The target is an HPt (histidine phosphotransfer) domain-containing protein. Its site is mostly helical: one stretch, from the target's sequence below, offers hydrophobic patches among charged side chains, and another near the C-terminus adds aromatic surface.

Target sequence: MVDQVAVLLPDESAGLEPERLEALYARLGPKEGEDVVCRAMEELAFRLGQAQRFHDAGDDDGLIGCIRALGAIADQIGMCALRRVAEDVVQCARDGDPVALAATLARLARLGERSLYAIWDLQDVTV

Starting binder, a 64-residue minibinder: RSRSSAQFRRFLSELMREARDFIADIIARFADDDDDDEDVEEAIDAAYRAFIRSRFKEYRRLRR

Structure prediction before any mutation:
């Protein structure tokens, strides 16, 4: 029998909800929908970098505000897994657990980049 | 099939690296005695956002 590694499930890491994107495109049409999604992607990239800046500076209040905004954007475009990790980061910051905060923030950064890759791929194939 | 995806992944990786260099440069320019920390923070955020938007616009333009 052959090793079954090749039958492994596709990645679940992005956790996109296509209904949110479908609703955006239905409301706005393909061109304006693409523009809105791209602006959301720009804002997510901005917030990911800003979160690292606040964390490096020890500014927990700035970090919490930044991550909440990131989570709201993620929710708007259907990035439900990213929204959940964002909630975990906020909780770790409020708990004052620096090891957990660093770990969950690193997880957020990796998932955020993966989510951006996934939504770009989805948008690229739709037309 | 993944050519567009690989190109975007390289773009995003380079963008995030360039953004770190960009923000470090802006912070250095505001390193003096500015006593309006909130105004400085807003200026940094605006410049960083403009940098990100400018790179996404250029990437989308070159794709056409």
């Amino acid at each position: 029998m052959v090793d079954q590694v090749a039958v492994l499930l596709p990645d679940e890491s992005a956790g996109l909800e296509p209904e949110r994107l479908e609703a955006l495109y239905a409301r706005l049409g393909p061109k304006e929908g693409e523009d809105v999604v791209c602006r959301a992607m720009e804002e997510l990239a901005f917030r990911l970098g800003q979160a690292q800046r606040f964390h490096d500076a020890g500014d927990d209040d700035g970090l919490i505000g930044c991550i909440r905004a990131l989570g709201a954007i993620a929710d708007q475009i259907g990035m439900c897994a990213l929204r959940r990790v964002a909630e975990d980061v906020v909780q770790c910051a409020r708990d004052g657990d620096p090891v957990a905060l660093a770990a969950t923030l690193a997880r957020l950064a990796r998932l955020g980049e993966r989510s951006l890759y996934a939504i770009w791929d989805l948008q690229d194939v739709t037309v | 099939r993944s050519r567009s995806s690989a190109q975007f992944r390289r773009f995003l990786s380079e963008l995030m690296r360039e953004a770190r260099d960009f923000i470090a440069d802006i912070i250095a320019r505001f390193a003096d005695d500015d006593d309006d920390d909130e105004d400085v923070e807003e200026a940094i955020d605006a410049a960083y956002r403009a940098f990100i938007r400018s790179r996404f616009k250029e990437y989308r333009r070159l794709r056409r």

The site spanned target residues C38 to D56 and E113 to V125. All structures and binding changes described here came from computation, and none was observed experimentally. Each candidate carried one substitution in the binder and was compared with the current lead, initially the starting design, which the model could not place reliably on the target.

## Candidate 1

R60->A, in the binder's second helix, left predicted binding about the same. Neither version had a dependable placement, so removing the long, charged side chain revealed little about its role.

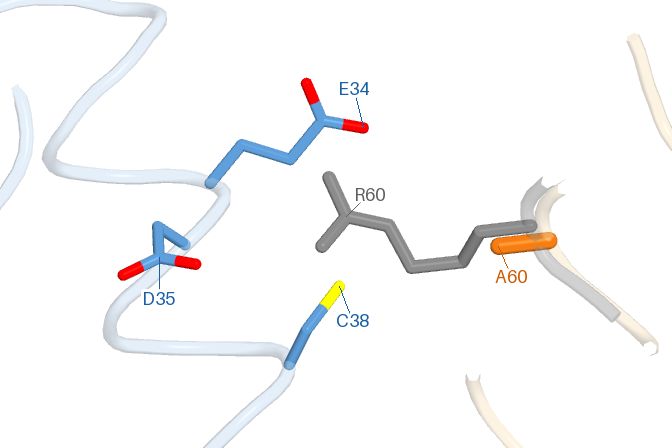
R60->A with target E34, D35 and C38; in the close-ups, the old side chain is gray, the new one orange and the target's residues blue. In every panel, a dashed line is a polar contact in that particular model; the discussion ignores those that don't recur across predictions.

## Candidate 2

F56->A, also in the second helix, was disfavored by the calculation. The loss of a large hydrophobic ring may have mattered, but with both placements uncertain, no particular contact could be blamed.

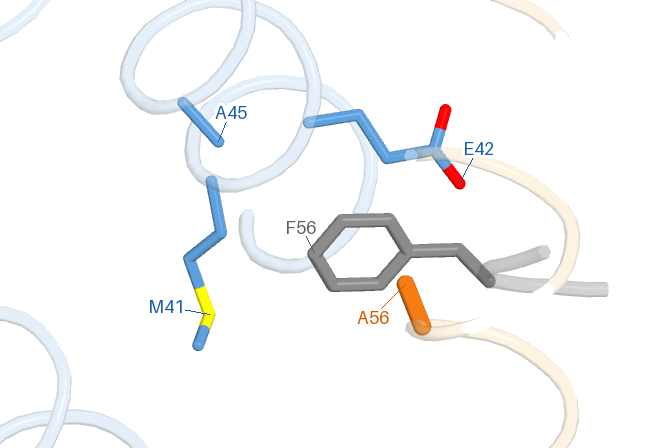
F56->A with target M41, E42 and A45.

## Candidate 3

R53->K made no appreciable difference in the model. It kept a positive charge on the second helix, and the binding geometry remained unresolved. The starting design was still the current lead.

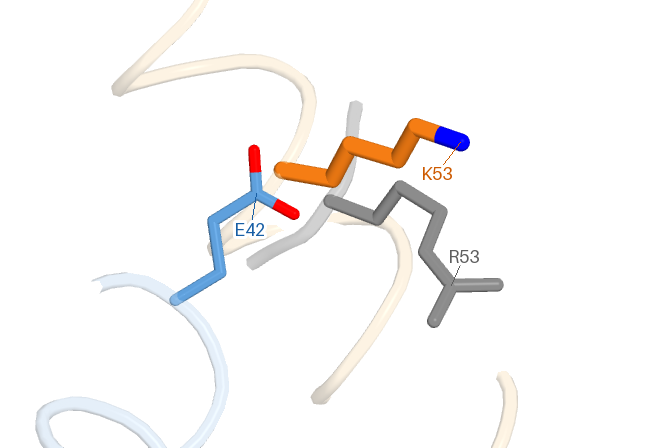
R53->K with target E42.

## Candidate 4

L12->Y was predicted to strengthen binding greatly. The binder now took up a defined position, with Y12 of its first helix resting against target A45, E113, L116 and Y117. The larger aromatic side chain probably bridged the two stretches of the site in a way leucine could not. This became the current lead.

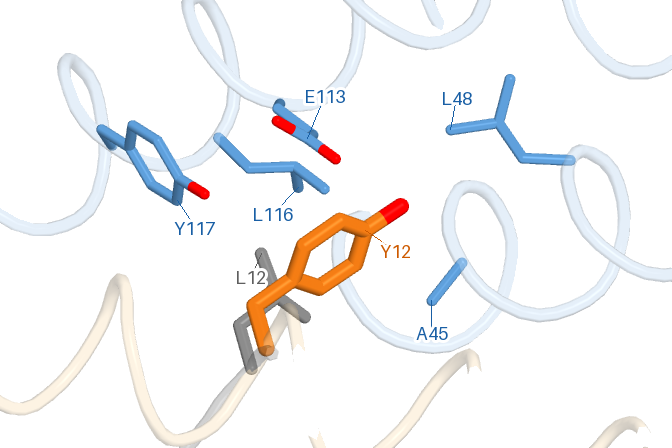
L12->Y with target A45, L48, E113, L116 and Y117.

## Candidate 5

With R1->K, the binder was about as likely to bind, by the model. The N-terminal arginine had only grazed target D124, and lysine found no lasting partner, suggesting that this end contributed little.

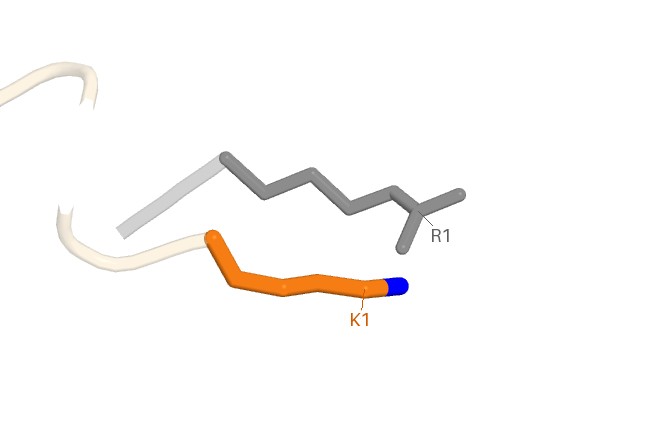
R1->K, with no target residue near enough to draw.

## Candidate 6

F8->M was expected to reduce affinity sharply. In the first helix, F8 had nestled against target M41, L116, Y117 and W120; with methionine, the complex could no longer be modelled with confidence. A flexible hydrophobic chain was apparently a poor replacement for a flat ring beside two target aromatics.

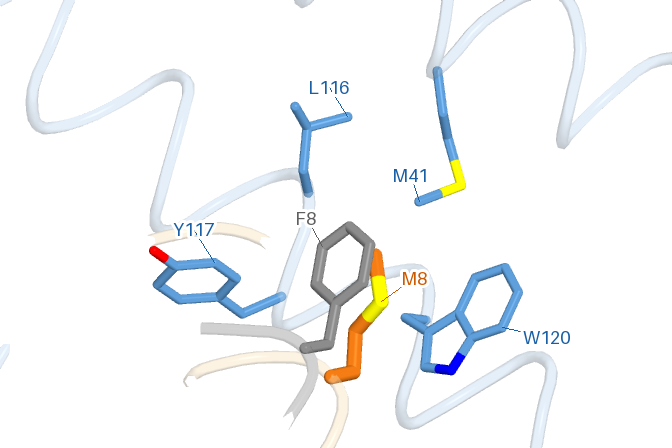
F8->M with target M41, L116, Y117 and W120.

## Candidate 7

The calculation favored S5->E, near the start of the first helix. Serine had hydrogen-bonded to target D121, whereas glutamate lay against target Y117. Meanwhile, binder F8 lost contact with target M41, and binder R9 and Y12 with target Y117. The longer side chain may have reseated the helix, though these contacts did not readily explain the gain. E5 joined Y12 in the current lead.

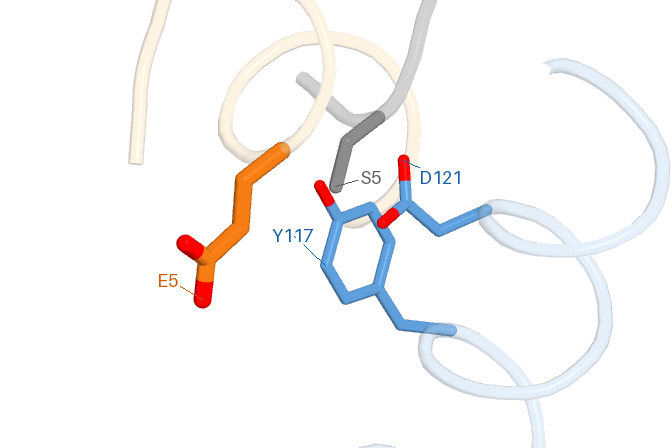
S5->E with target Y117 and D121.

## Candidate 8

F8->I made the design far less likely to bind, by the model. Phenylalanine had covered target L116, Y117 and W120, while isoleucine left the binder without a reliable placement. Together with the methionine result, this suggested that the position needed aromatic shape as well as hydrophobicity.

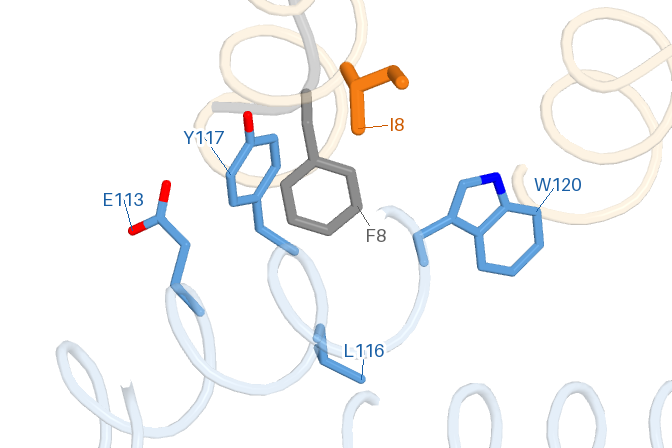
F8->I with target E113, L116, Y117 and W120.

## Candidate 9

Predicted affinity was essentially unchanged by D35->V. This position lay in the acidic loop between the binder's helices, and neither side chain engaged the target consistently.

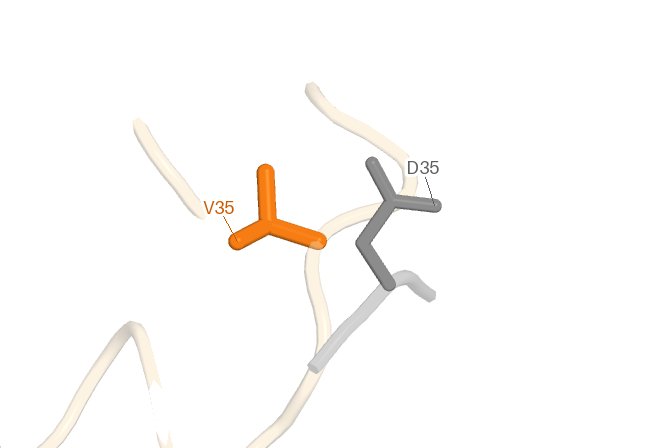
D35->V, with no target residue near enough to draw.

## Candidate 10

R60->Y was neither favored nor disfavored by the calculation. Arginine had packed against target C38 and W120 and formed a salt bridge with target E42. Tyrosine kept the packing but lost the bridge, and binder R53 came near the similarly charged target R39. The ring's broad surface may have compensated for the missing ion pair. The current lead kept R60.

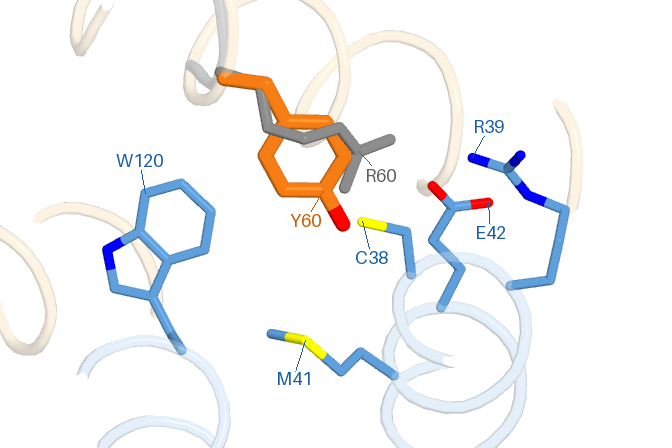
R60->Y with target C38, R39, M41, E42 and W120.

## Candidate 11

I52->M was predicted to weaken binding substantially. From the second helix, isoleucine had touched target E42, A45 and F46; methionine retained only A45 and F46, and binder R53 again approached target R39. The compact, branched side chain probably fitted this patch better, although the modest contact changes did not fully account for so large a drop.

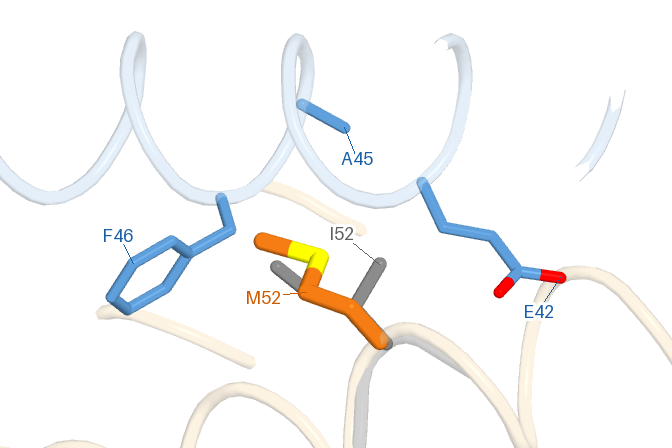
I52->M with target E42, A45 and F46.

## Candidate 12

The R60->Q variant was expected to be a weaker binder. Glutamine still reached target W120 but gave up both the packing on target C38 and the salt bridge with target E42. Since tyrosine had lost the bridge without a clear cost, the likelier problem was losing packing and charge together.

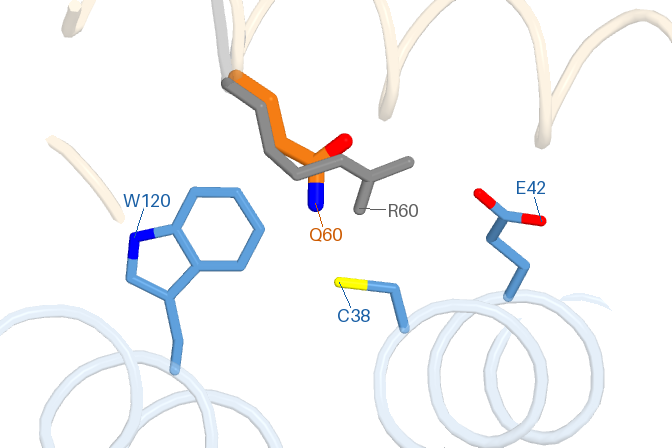
R60->Q with target C38, E42 and W120.

## Candidate 13

Y12->Q was strongly disfavored by the calculation. Tyrosine had been lying against target E113 and L116, and with glutamine the binder's position became uncertain again. Neither polar glutamine nor the original aliphatic leucine had supported a defined complex, pointing to the ring as the likely anchor.

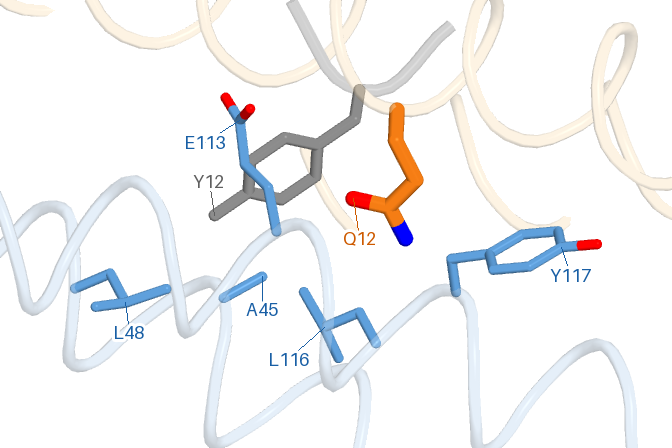
Y12->Q with target A45, L48, E113, L116 and Y117.

## Candidate 14

R64->F had no notable effect on modelled binding. Neither residue held a contact with the target from the binder's C-terminus, so the added ring seemingly had nothing to settle against.

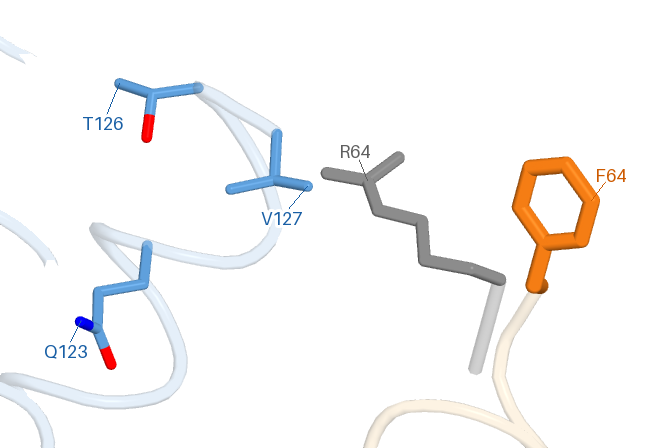
R64->F with target Q123, T126 and V127.

## Candidate 15

F8->Y was expected to reduce affinity. Tyrosine stayed on target Y117 and W120 but exchanged L116 for E113, packing against it and hydrogen-bonding to its backbone. Elsewhere, binder F56 gained target M41, binder R60 lost target C38, and binder R53 neared target R39. Keeping a ring cost less than methionine or isoleucine had, but the hydroxyl may have drawn it away from its hydrophobic seat.

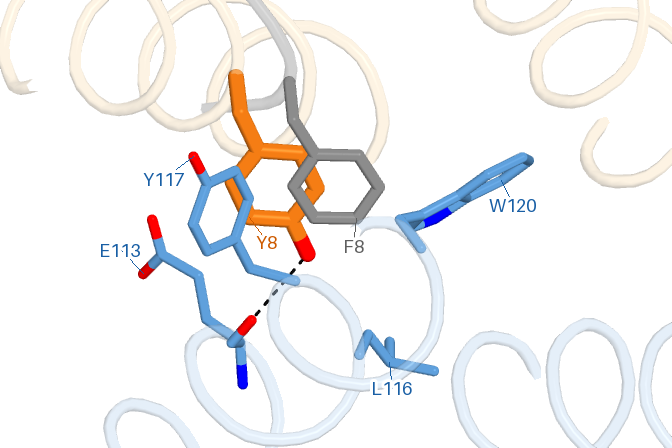
F8->Y with target E113, L116, Y117 and W120.

## Candidate 16

R63->N, in the binder's C-terminal tail, was predicted to strengthen binding. Both side chains touched target W120, but asparagine lost the salt bridge with target D124, and binder R53 moved close to target R39. The contacts did not explain the improvement. That like-charge approach had now accompanied gains, losses and no change, making it a poor guide. N63 was carried into the current lead.

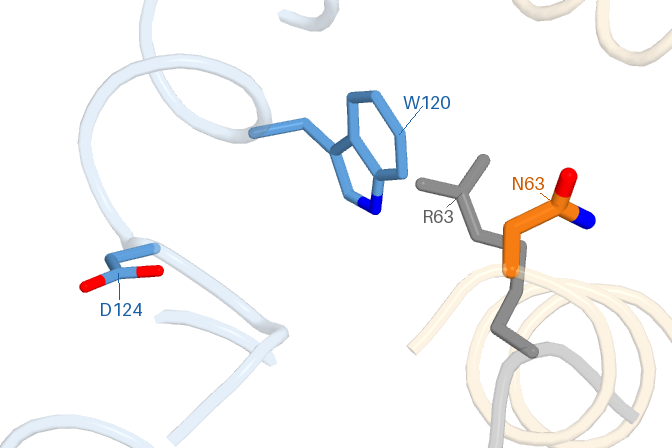
R63->N with target W120 and D124.

## Candidate 17

Y59->F left the expected affinity roughly where it was. Both rings, near the end of the second helix, lay against target W120, suggesting that the hydroxyl was dispensable. A new salt bridge between binder E41 and target R53 brought no clear benefit, and Y59 was retained.

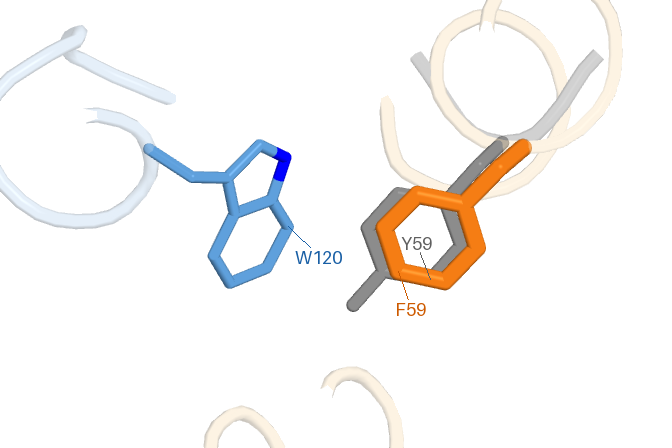
Y59->F with target W120.

## The final design

The best design was candidate 16, combining S5->E/L12->Y/R63->N. It was expected to be a far stronger binder than the start, and its interface was modelled with confidence.

Final sequence: RSRSEAQFRRFYSELMREARDFIADIIARFADDDDDDEDVEEAIDAAYRAFIRSRFKEYRRLNR

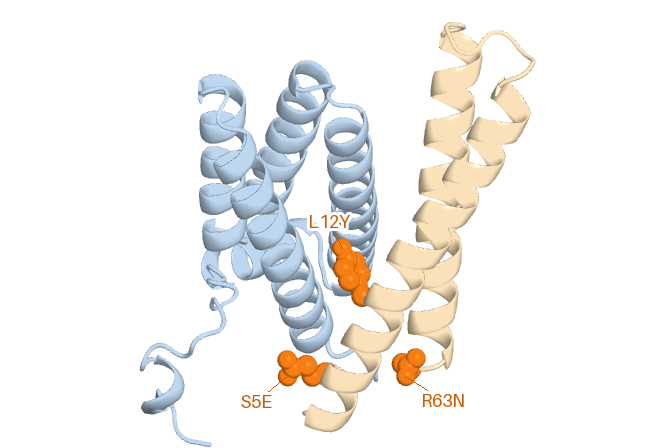
The final complex, with the target pale blue, the binder pale orange and the side chains that differ from the start as orange spheres.

## What the target wants

The predictions favored two aromatic anchors on the binder's first helix: phenylalanine at 8, against target L116, Y117 and W120, and tyrosine at 12, against target E113 and L116. Glutamate was preferred to serine at 5, beside target Y117.

On the second helix, they favored branched isoleucine at 52, over target E42, A45 and F46, and phenylalanine at 56, against target E42 and A45, though 56 was tested only before the binder had a defined position. Position 59 accepted tyrosine or phenylalanine against target W120, and 60 accepted arginine or tyrosine, both large enough to reach target C38. In the tail, asparagine was preferred to arginine at 63.

Other modelled contacts went untested, including binder M16 on target A45 and L48, binder Y48 on target F46 and G49, and salt bridges from binder D45 to target R53 and binder R49 to target E43.

The calculations argued against aliphatic side chains or an added hydroxyl at 8, leucine or glutamine at 12, methionine at 52, alanine at 56 and glutamine at 60. Substitutions at the termini and in the connecting loop made little difference. Overall, predicted binding appeared to depend more on well-fitted hydrophobic and aromatic packing than on individual salt bridges or hydrogen bonds.